Student: The target is a thioesterase domain-containing protein from Betaproteobacteria: MLGAMLDDVTAVLVTATLEPGAFCATLSLNTSFLAPAGVGTLNGRASFERRGANICNVRGEIWQGDTLVASAAAVCMVRRPRQAAAQVRPDR

The starting binder is a nanobody: EVQLVESGGGLVQAGGSLRLSCAASGSSSRIYGIGWYRQAPGKQRVVVASILLYGLLLYSNSVKGRFTISRDNAKNTVYLQMNSLKPEDTAVYYCWLYDSSHTHYWGQGTQVTVSS

Backbone model:
């Protein structure tokens, strides 16, 4: 579960910075599980370690309160398919 | 399917404030992100602020400290409080929603014009 959360939060950070139709494909995700999570809210953090035109290095973290529960180093490839996301249009 | 409706745009003096609203209707898969992009004339559409999964907030550097994104408890409405507005904030502001099916939804946009 934490690994999927880290994959999601790193990928969504990249996707949220891209133009319409572009998306992030995760090439690798190296996770560390650092502390147990209790009952309650988990918060995600993500930041670019390096942002290239086609390859991004992204750090992801899952926190509970002040405790870092898990972290990941992700390598993401930016995909810009010609019409893969054509159903979303900013001018509509 | 989701529809996004922006409101709150207009003309404002530099140093002033505006609050944008985006009401989402319909249904989608799990929401991964909701927020705001803007497009100035002759430029690419770029992120302004977003609420992403697991409480992650994203602000562009140019608006950090001046703009605040927030979400209504009733959900499906996201706000952008824009303070200390500058002429370079002039743009069409688009509401954006991204879900777990990797579908992007966009509103029609609302014009914000900041006069000096």
């Amino acid at each position: 579960m934490l690994g999927a959360m880290l994959d999601d939060v790193t990928a969504v950070l990249v996707t949220a910075t891209l133009e319409p139709g572009a998306f992030c494909a995760t090439l690798s995700l190296n996770t560390s599980f650092l502390a147990p999570a209790g009952v309650g809210t988990l918060n995600g953090r993500a930041s670019f370690e390096r942002r290239g035109a086609n390859i991004c290095n992204v750090r992801g973290e899952i926190w509970q309160g002040d405790t870092l529960v898990a972290s990941a180093a992700a390598v993401c490839m930016v995909r810009r398919p010609r019409q893969a996301a054509a159903q979303v249009r900013p001018d509509r | 399917e989701v529809q996004l409706v922006e409101s709150g745009g207009g003309l404002v003096q530099a140093g002033g404030s505006l609050r944008l609203s985006c009401a989402a209707s319909g249904s989608s898969s799990r929401i991964y992100g909701i927020g705001w992009y803007r497009q100035a004339p002759g430029k690419q559409r770029v992120v302004v602020a977003s609420i992403l999964l697991y409480g992650l907030l994203l602000y562009s550097n140019s608006v950090k400290g001046r703009f605040t994104i927030s979400r209504d408890n009733a959900k499906n409405t996201v706000y952008l409080q824009m303070n200390s507005l500058k002429p370079e904030d002039t743009a069409v502001y688009y509401c954006w929603l991204y879900d777990s099916s990797h579908t992007h939804y966009w509103g029609q946009g609302t014009q914000v014009t900041v006069s000096s």

How does it sit?

Tutor: Every structure and binding effect here is computed, not measured. Numbering runs sequentially along each chain, without an antibody scheme. The binder's CDR2 covers the target helix around Val9, Val12 and Ala16 and reaches the strand at Gly44. Binder Trp96 and Tyr98, in CDR3, meet the same helix, and framework Tyr37 hydrogen-bonds to its backbone.

Student: True or false: Tyr54Gln, in CDR2, is predicted to bind less tightly than the starting baseline.

Tutor: True. Tyr54 rests against target Met5 and Asn43 and forms a backbone hydrogen bond with Gly44. With glutamine, no reliable pose emerges, perhaps because a flexible amide cannot replace the ring's broad surface.

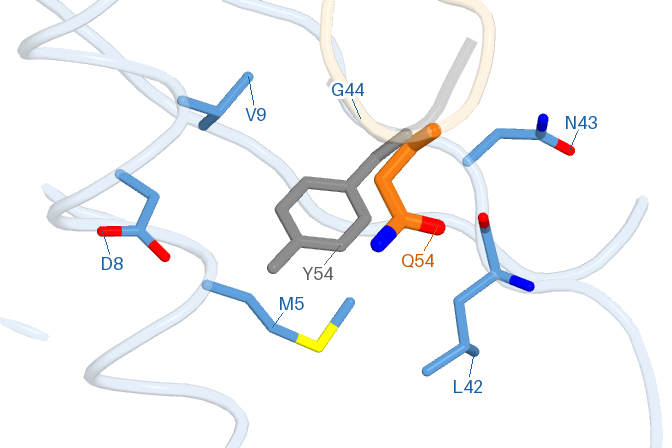
Tyr54Gln overlaid on the earlier pose near target Met5, Asn43 and Gly44, with the old side chain gray, the new one orange and target residues blue. Throughout, dashed lines are the polar contacts of just the one model drawn; the discussion ignores those that don't recur across predictions.

Student: Is predicted binding stronger or weaker with Tyr54Arg?

Tutor: Weaker, again with no dependable pose. Arginine is long, but its charge probably makes it a poor partner for target Met5. Tyr54 stays.

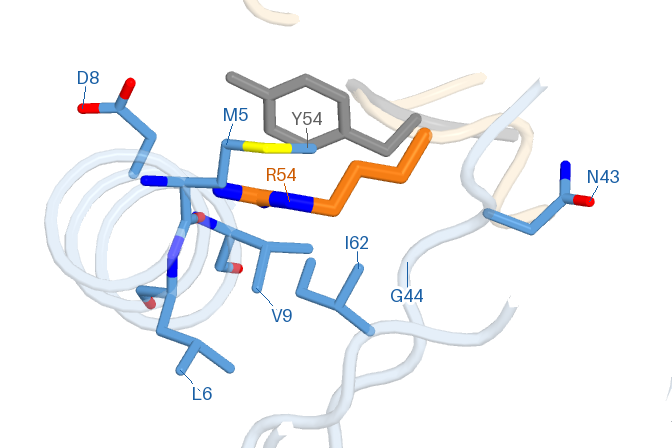
Tyr54Arg overlaid on the earlier pose near target Met5, Asp8 and Asn43.

Student: Is Leu56Phe, also in CDR2, predicted to bind more strongly?

Tutor: Yes, much more strongly. Leucine touches target Val9 and Arg45. Phenylalanine keeps both and adds Leu13, Gly44 and Ala46, apparently filling the space between helix and strand. This becomes the baseline.

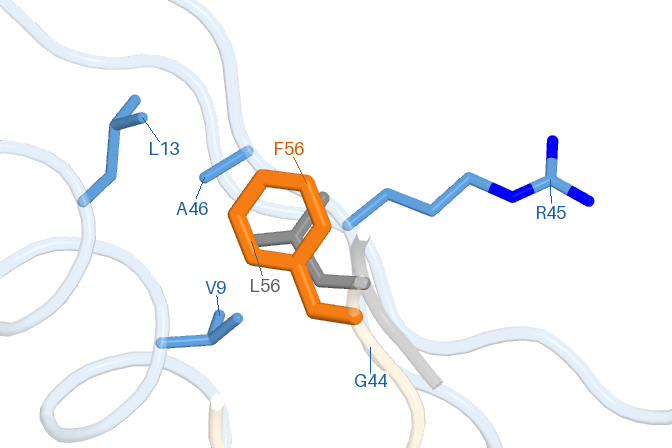
Leu56Phe beside target Val9, Leu13, Gly44, Arg45 and Ala46.

Student: True or false: Leu52Lys should bind less tightly.

Tutor: True, far less tightly in the prediction. Leu52, in CDR2, lies on target Val12 and Ala16, and the variant has no reliable pose. Burying a charge against those nonpolar residues is likely costly.

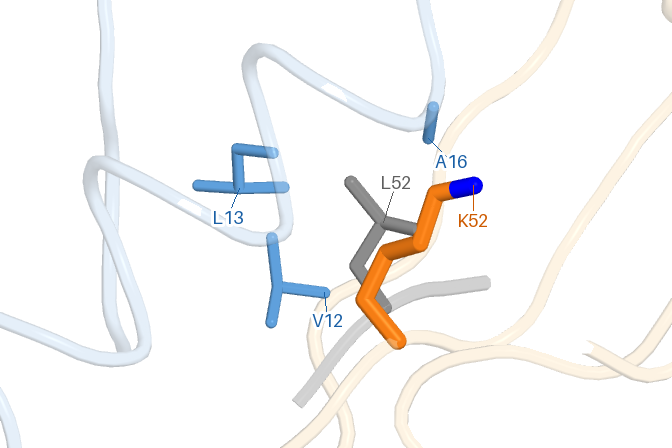
Leu52Lys beside target Val12, Leu13 and Ala16.

Student: And next door, Leu53Ile: stronger or weaker?

Tutor: Stronger, as modelled, so it joins the baseline. Leucine leans on target Asp8, whereas isoleucine only grazes Asp8, Val9 and Val12. However, binder Tyr32, in CDR1, now touches and hydrogen-bonds to Asp8, so the benefit may be indirect.

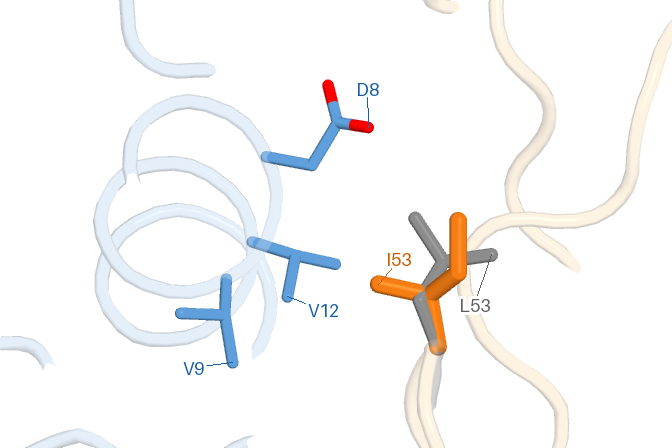
Leu53Ile beside target Asp8, Val9 and Val12.

Student: Is His104Leu, in CDR3, expected to strengthen binding?

Tutor: No, it appears much weaker. In the baseline, His104 touches target Gly21 and hydrogen-bonds to the Ala22 backbone. Leucine's side chain cannot make that bond, which may be why no convincing pose is found.

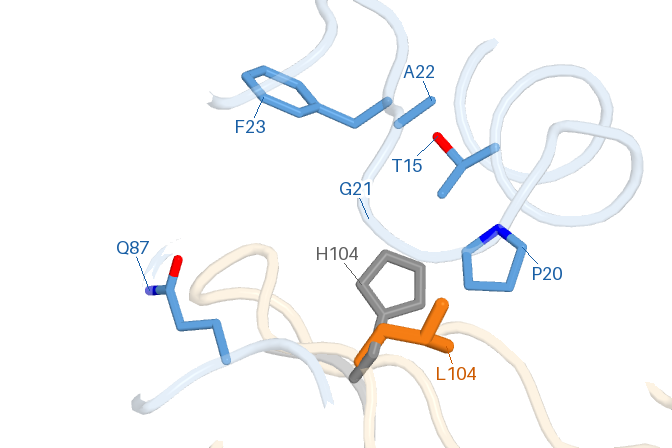
His104Leu beside target Pro20, Gly21 and Ala22.

Student: True or false: His102Glu + His104Glu, both in CDR3, lowers predicted binding.

Tutor: False; it rises, and both substitutions are kept. Position 102 gives up its contact with target Phe23, as does binder Tyr98, while Glu104 hydrogen-bonds to the target's Gly21 backbone. In the framework, Tyr37 gains a bond to the target's Leu18 backbone and Val47 meets target Thr17. This variant alone cannot tell us which substitution helps.

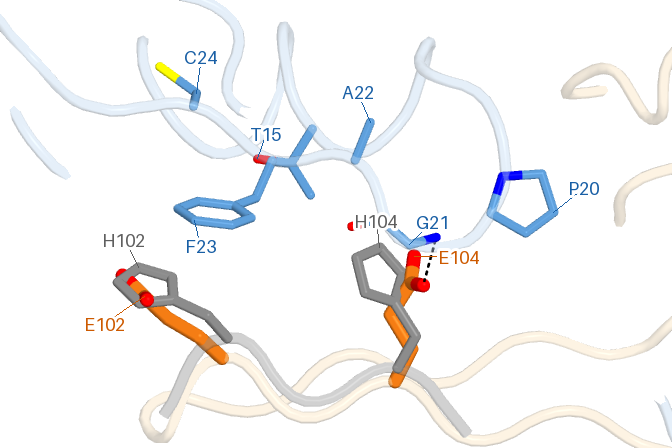
His102Glu + His104Glu near target Gly21, Ala22 and Phe23.

Student: Does Tyr54Leu come out stronger or weaker?

Tutor: Far weaker, by prediction. In this baseline, Tyr54 also touches and hydrogen-bonds to target Asp8. Leucine keeps Met5, Asn43 and the Gly44 backbone bond but loses Asp8. Nonpolar packing alone seems insufficient here.

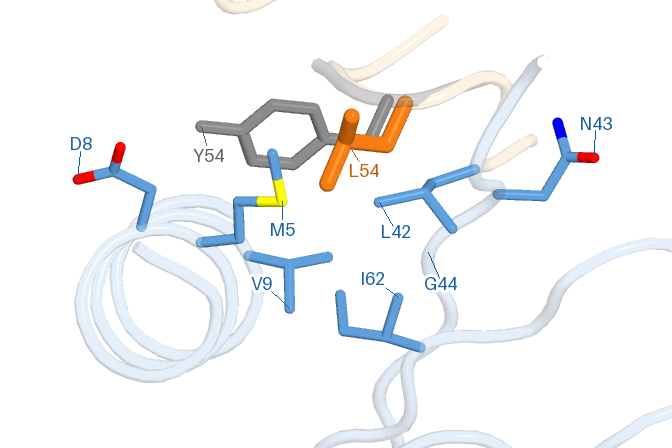
Tyr54Leu beside target Met5, Asp8, Asn43 and Gly44.

Student: Is Leu52Gly + Glu102Leu predicted to bind more strongly?

Tutor: No, much more weakly, with no trustworthy pose. Glycine removes the side chain covering target Val12 and Ala16, while Glu102 has no lasting contact to lose. That makes position 52 the likelier cause, though the pair doesn't prove it.

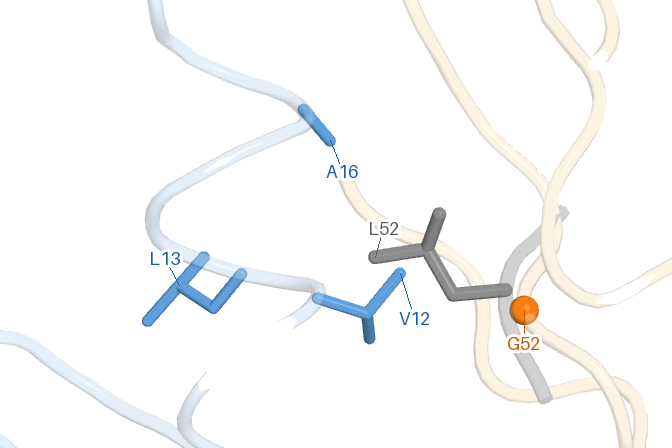
Leu52Gly overlaid on the earlier pose near target Val12, Leu13 and Ala16.

Student: True or false: Phe56Glu is expected to bind less tightly.

Tutor: True, by a wide computed margin. Glutamate still touches target Arg45 and hydrogen-bonds to the Ala46 backbone, but it abandons Val9, Leu13 and Gly44. One polar bond apparently cannot repay the lost hydrophobic packing.

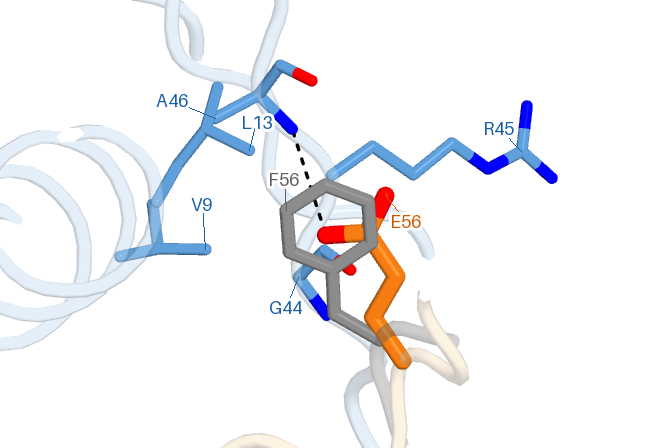
Phe56Glu beside target Val9, Leu13, Arg45 and Ala46.

Student: Stronger or weaker for Leu58Val, in CDR2?

Tutor: Much weaker, as predicted binding goes. Leu58 now sits against target Leu13, which the shorter valine hardly reaches. Being hydrophobic seems not to be enough without the length.

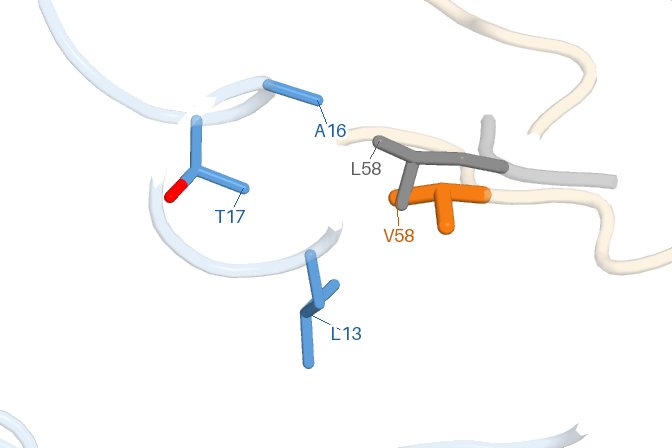
Leu58Val beside target Leu13, Ala16 and Thr17.

Student: Is the reversion Glu102His predicted to bind more strongly?

Tutor: No, it appears comparable, and Glu102 stays. Neither side chain holds a persistent target contact in this background. That suggests the earlier paired gain comes mainly from His104Glu.

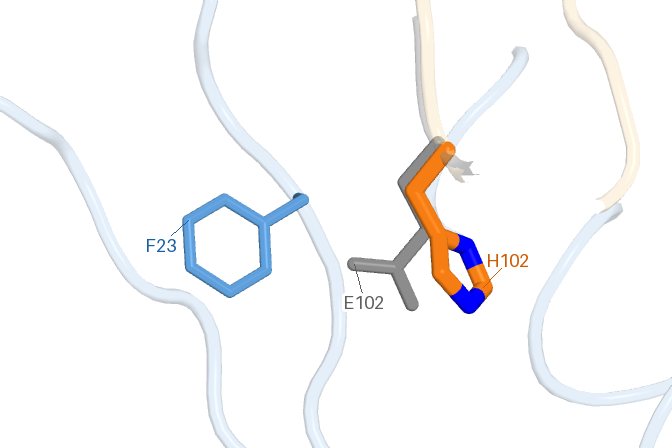
Glu102His shown with target Phe23.

Student: True or false: Leu58Gln weakens modelled binding.

Tutor: True, greatly. The binder adopts a different pose, with Gln58 away from target Leu13, touching Pro20 and hydrogen-bonding to the backbone of Glu19, Gly21 and Ala22. Those bonds belong to another arrangement, so they don't add to the baseline's interface.

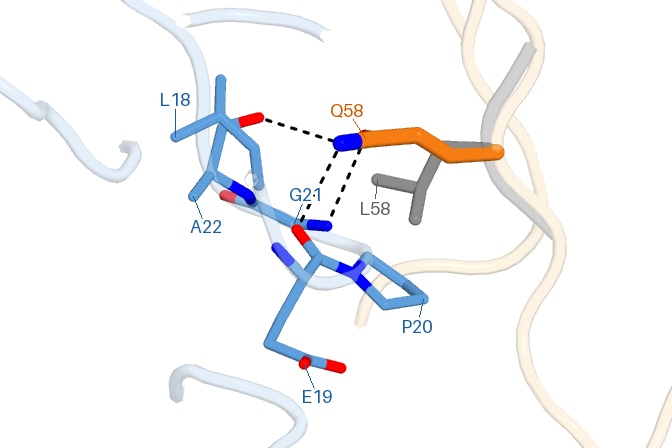
Leu58Gln near target Glu19, Pro20, Gly21 and Ala22, with the old binder overlaid on the new pose.

Student: Which way does Leu58Ser go?

Tutor: Toward far weaker predicted binding. Serine only brushes target Leu13. Binder Leu52 picks up that contact, but Tyr98 loses target Val12. As with valine, too little reach is a plausible cause, and Leu58 stays.

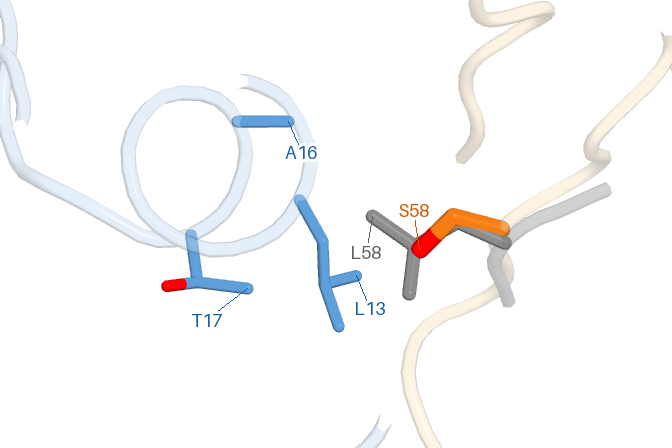
Leu58Ser beside target Leu13, Ala16 and Thr17.

Student: Is Glu104Tyr expected to bind more strongly?

Tutor: No, much more weakly. Tyrosine lies against target Thr15 instead of bonding to the Gly21 backbone. The pose shifts, and binder Tyr32 loses its hydrogen bond to target Asp8. The ring may be too bulky to serve this loop.

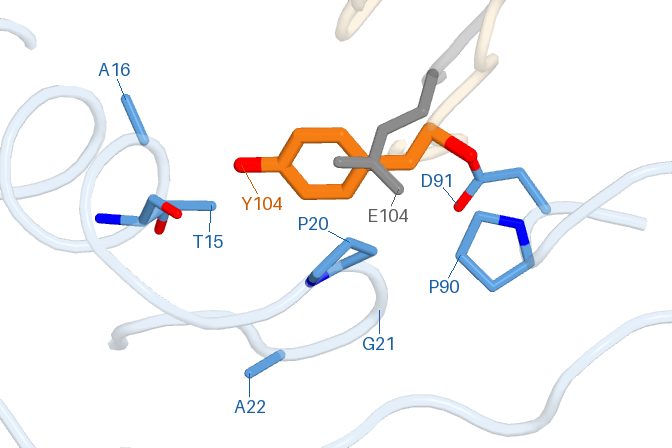
Glu104Tyr near target Thr15, Pro20 and Gly21.

Student: True or false: Tyr54Phe + Phe56Leu is predicted to bind less tightly.

Tutor: True, far less. Phe54 keeps target Met5 and the Gly44 backbone bond and gains Val9, but loses Asn43 and Asp8, having no hydroxyl to offer. Leu56 touches only target Arg45. Since this undoes an earlier large gain at 56, the hydroxyl's own worth remains unclear.

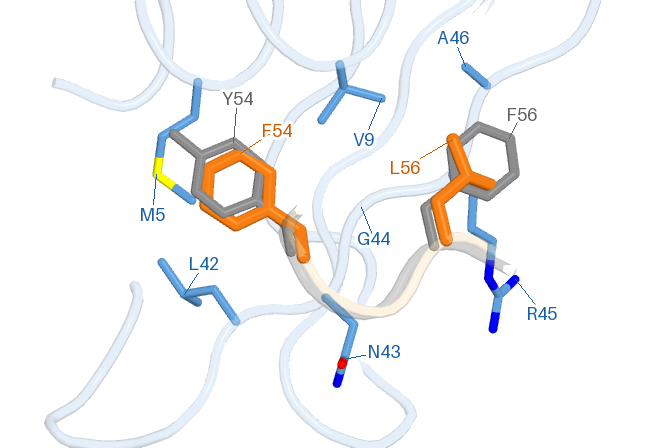
Tyr54Phe + Phe56Leu near target Met5, Val9, Gly44 and Arg45.

Student: Stronger or weaker with Trp96Tyr, in CDR3?

Tutor: Far weaker in the prediction, with no settled pose. Trp96 rests on target Ala16. That contact doesn't explain so large a loss, though tryptophan's bigger ring may also support the binder's own loop.

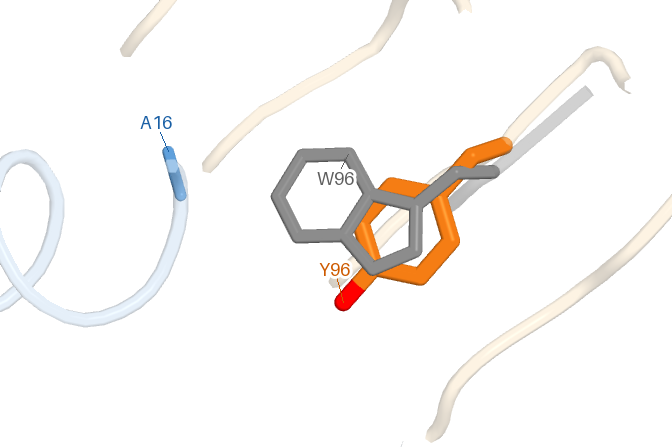
Trp96Tyr beside target Ala16.

Student: Is Glu104Gln predicted to bind more strongly?

Tutor: No, about equally, so Glu104 stays. Glutamine bonds to the target backbone at Ala22 instead of Gly21, and binder Tyr32 loses its hydrogen bond to target Asp8. Hydrogen bonding at 104 seems to matter more than negative charge.

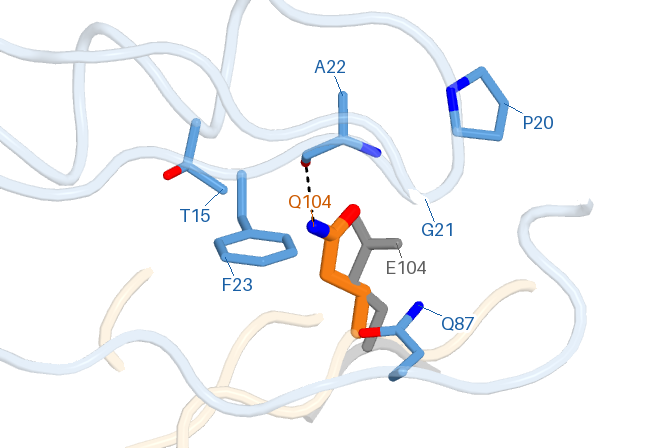
Glu104Gln beside target Pro20, Gly21 and Ala22.

Student: Which design is best overall?

Tutor: The one carrying Leu53Ile + Leu56Phe + His102Glu + His104Glu, with a confidently modelled interface and far stronger predicted binding than the start: EVQLVESGGGLVQAGGSLRLSCAASGSSSRIYGIGWYRQAPGKQRVVVASILIYGFLLYSNSVKGRFTISRDNAKNTVYLQMNSLKPEDTAVYYCWLYDSSETEYWGQGTQVTVSS

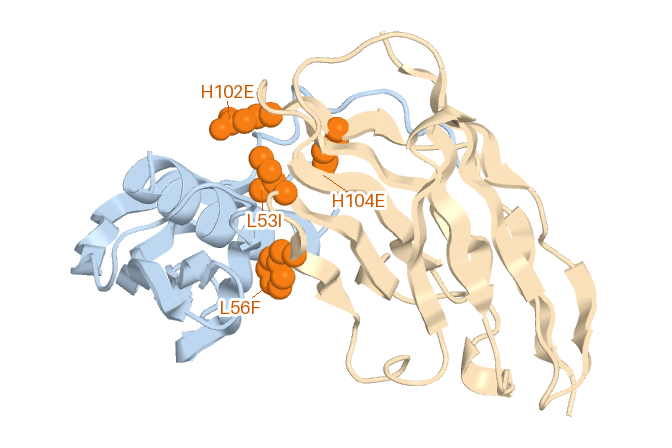
The final complex, with the target pale blue, the binder pale orange and the substituted side chains as orange spheres.

Student: So what does this target want from a binder?

Tutor: The predictions favor close hydrophobic coverage of its helix: binder Leu52 on target Val12 and Ala16, Phe56 between Val9, Leu13 and the strand, Leu58 reaching Leu13, and Trp96 on Ala16. At binder position 54 they favor tyrosine, which combines packing on target Met5 with a hydrogen bond to Asp8. Isoleucine is preferred to leucine at 53, possibly through its effect on binder Tyr32.

At the edge, binder position 104 does best with glutamate or glutamine bonding to the target's loop backbone, while 102 accepts glutamate or histidine. The predictions argue against charged, polar or shorter replacements in the hydrophobic patch, and against leucine or tyrosine at 104. Extra hydrogen bonds do not appear to compensate for lost packing on the helix.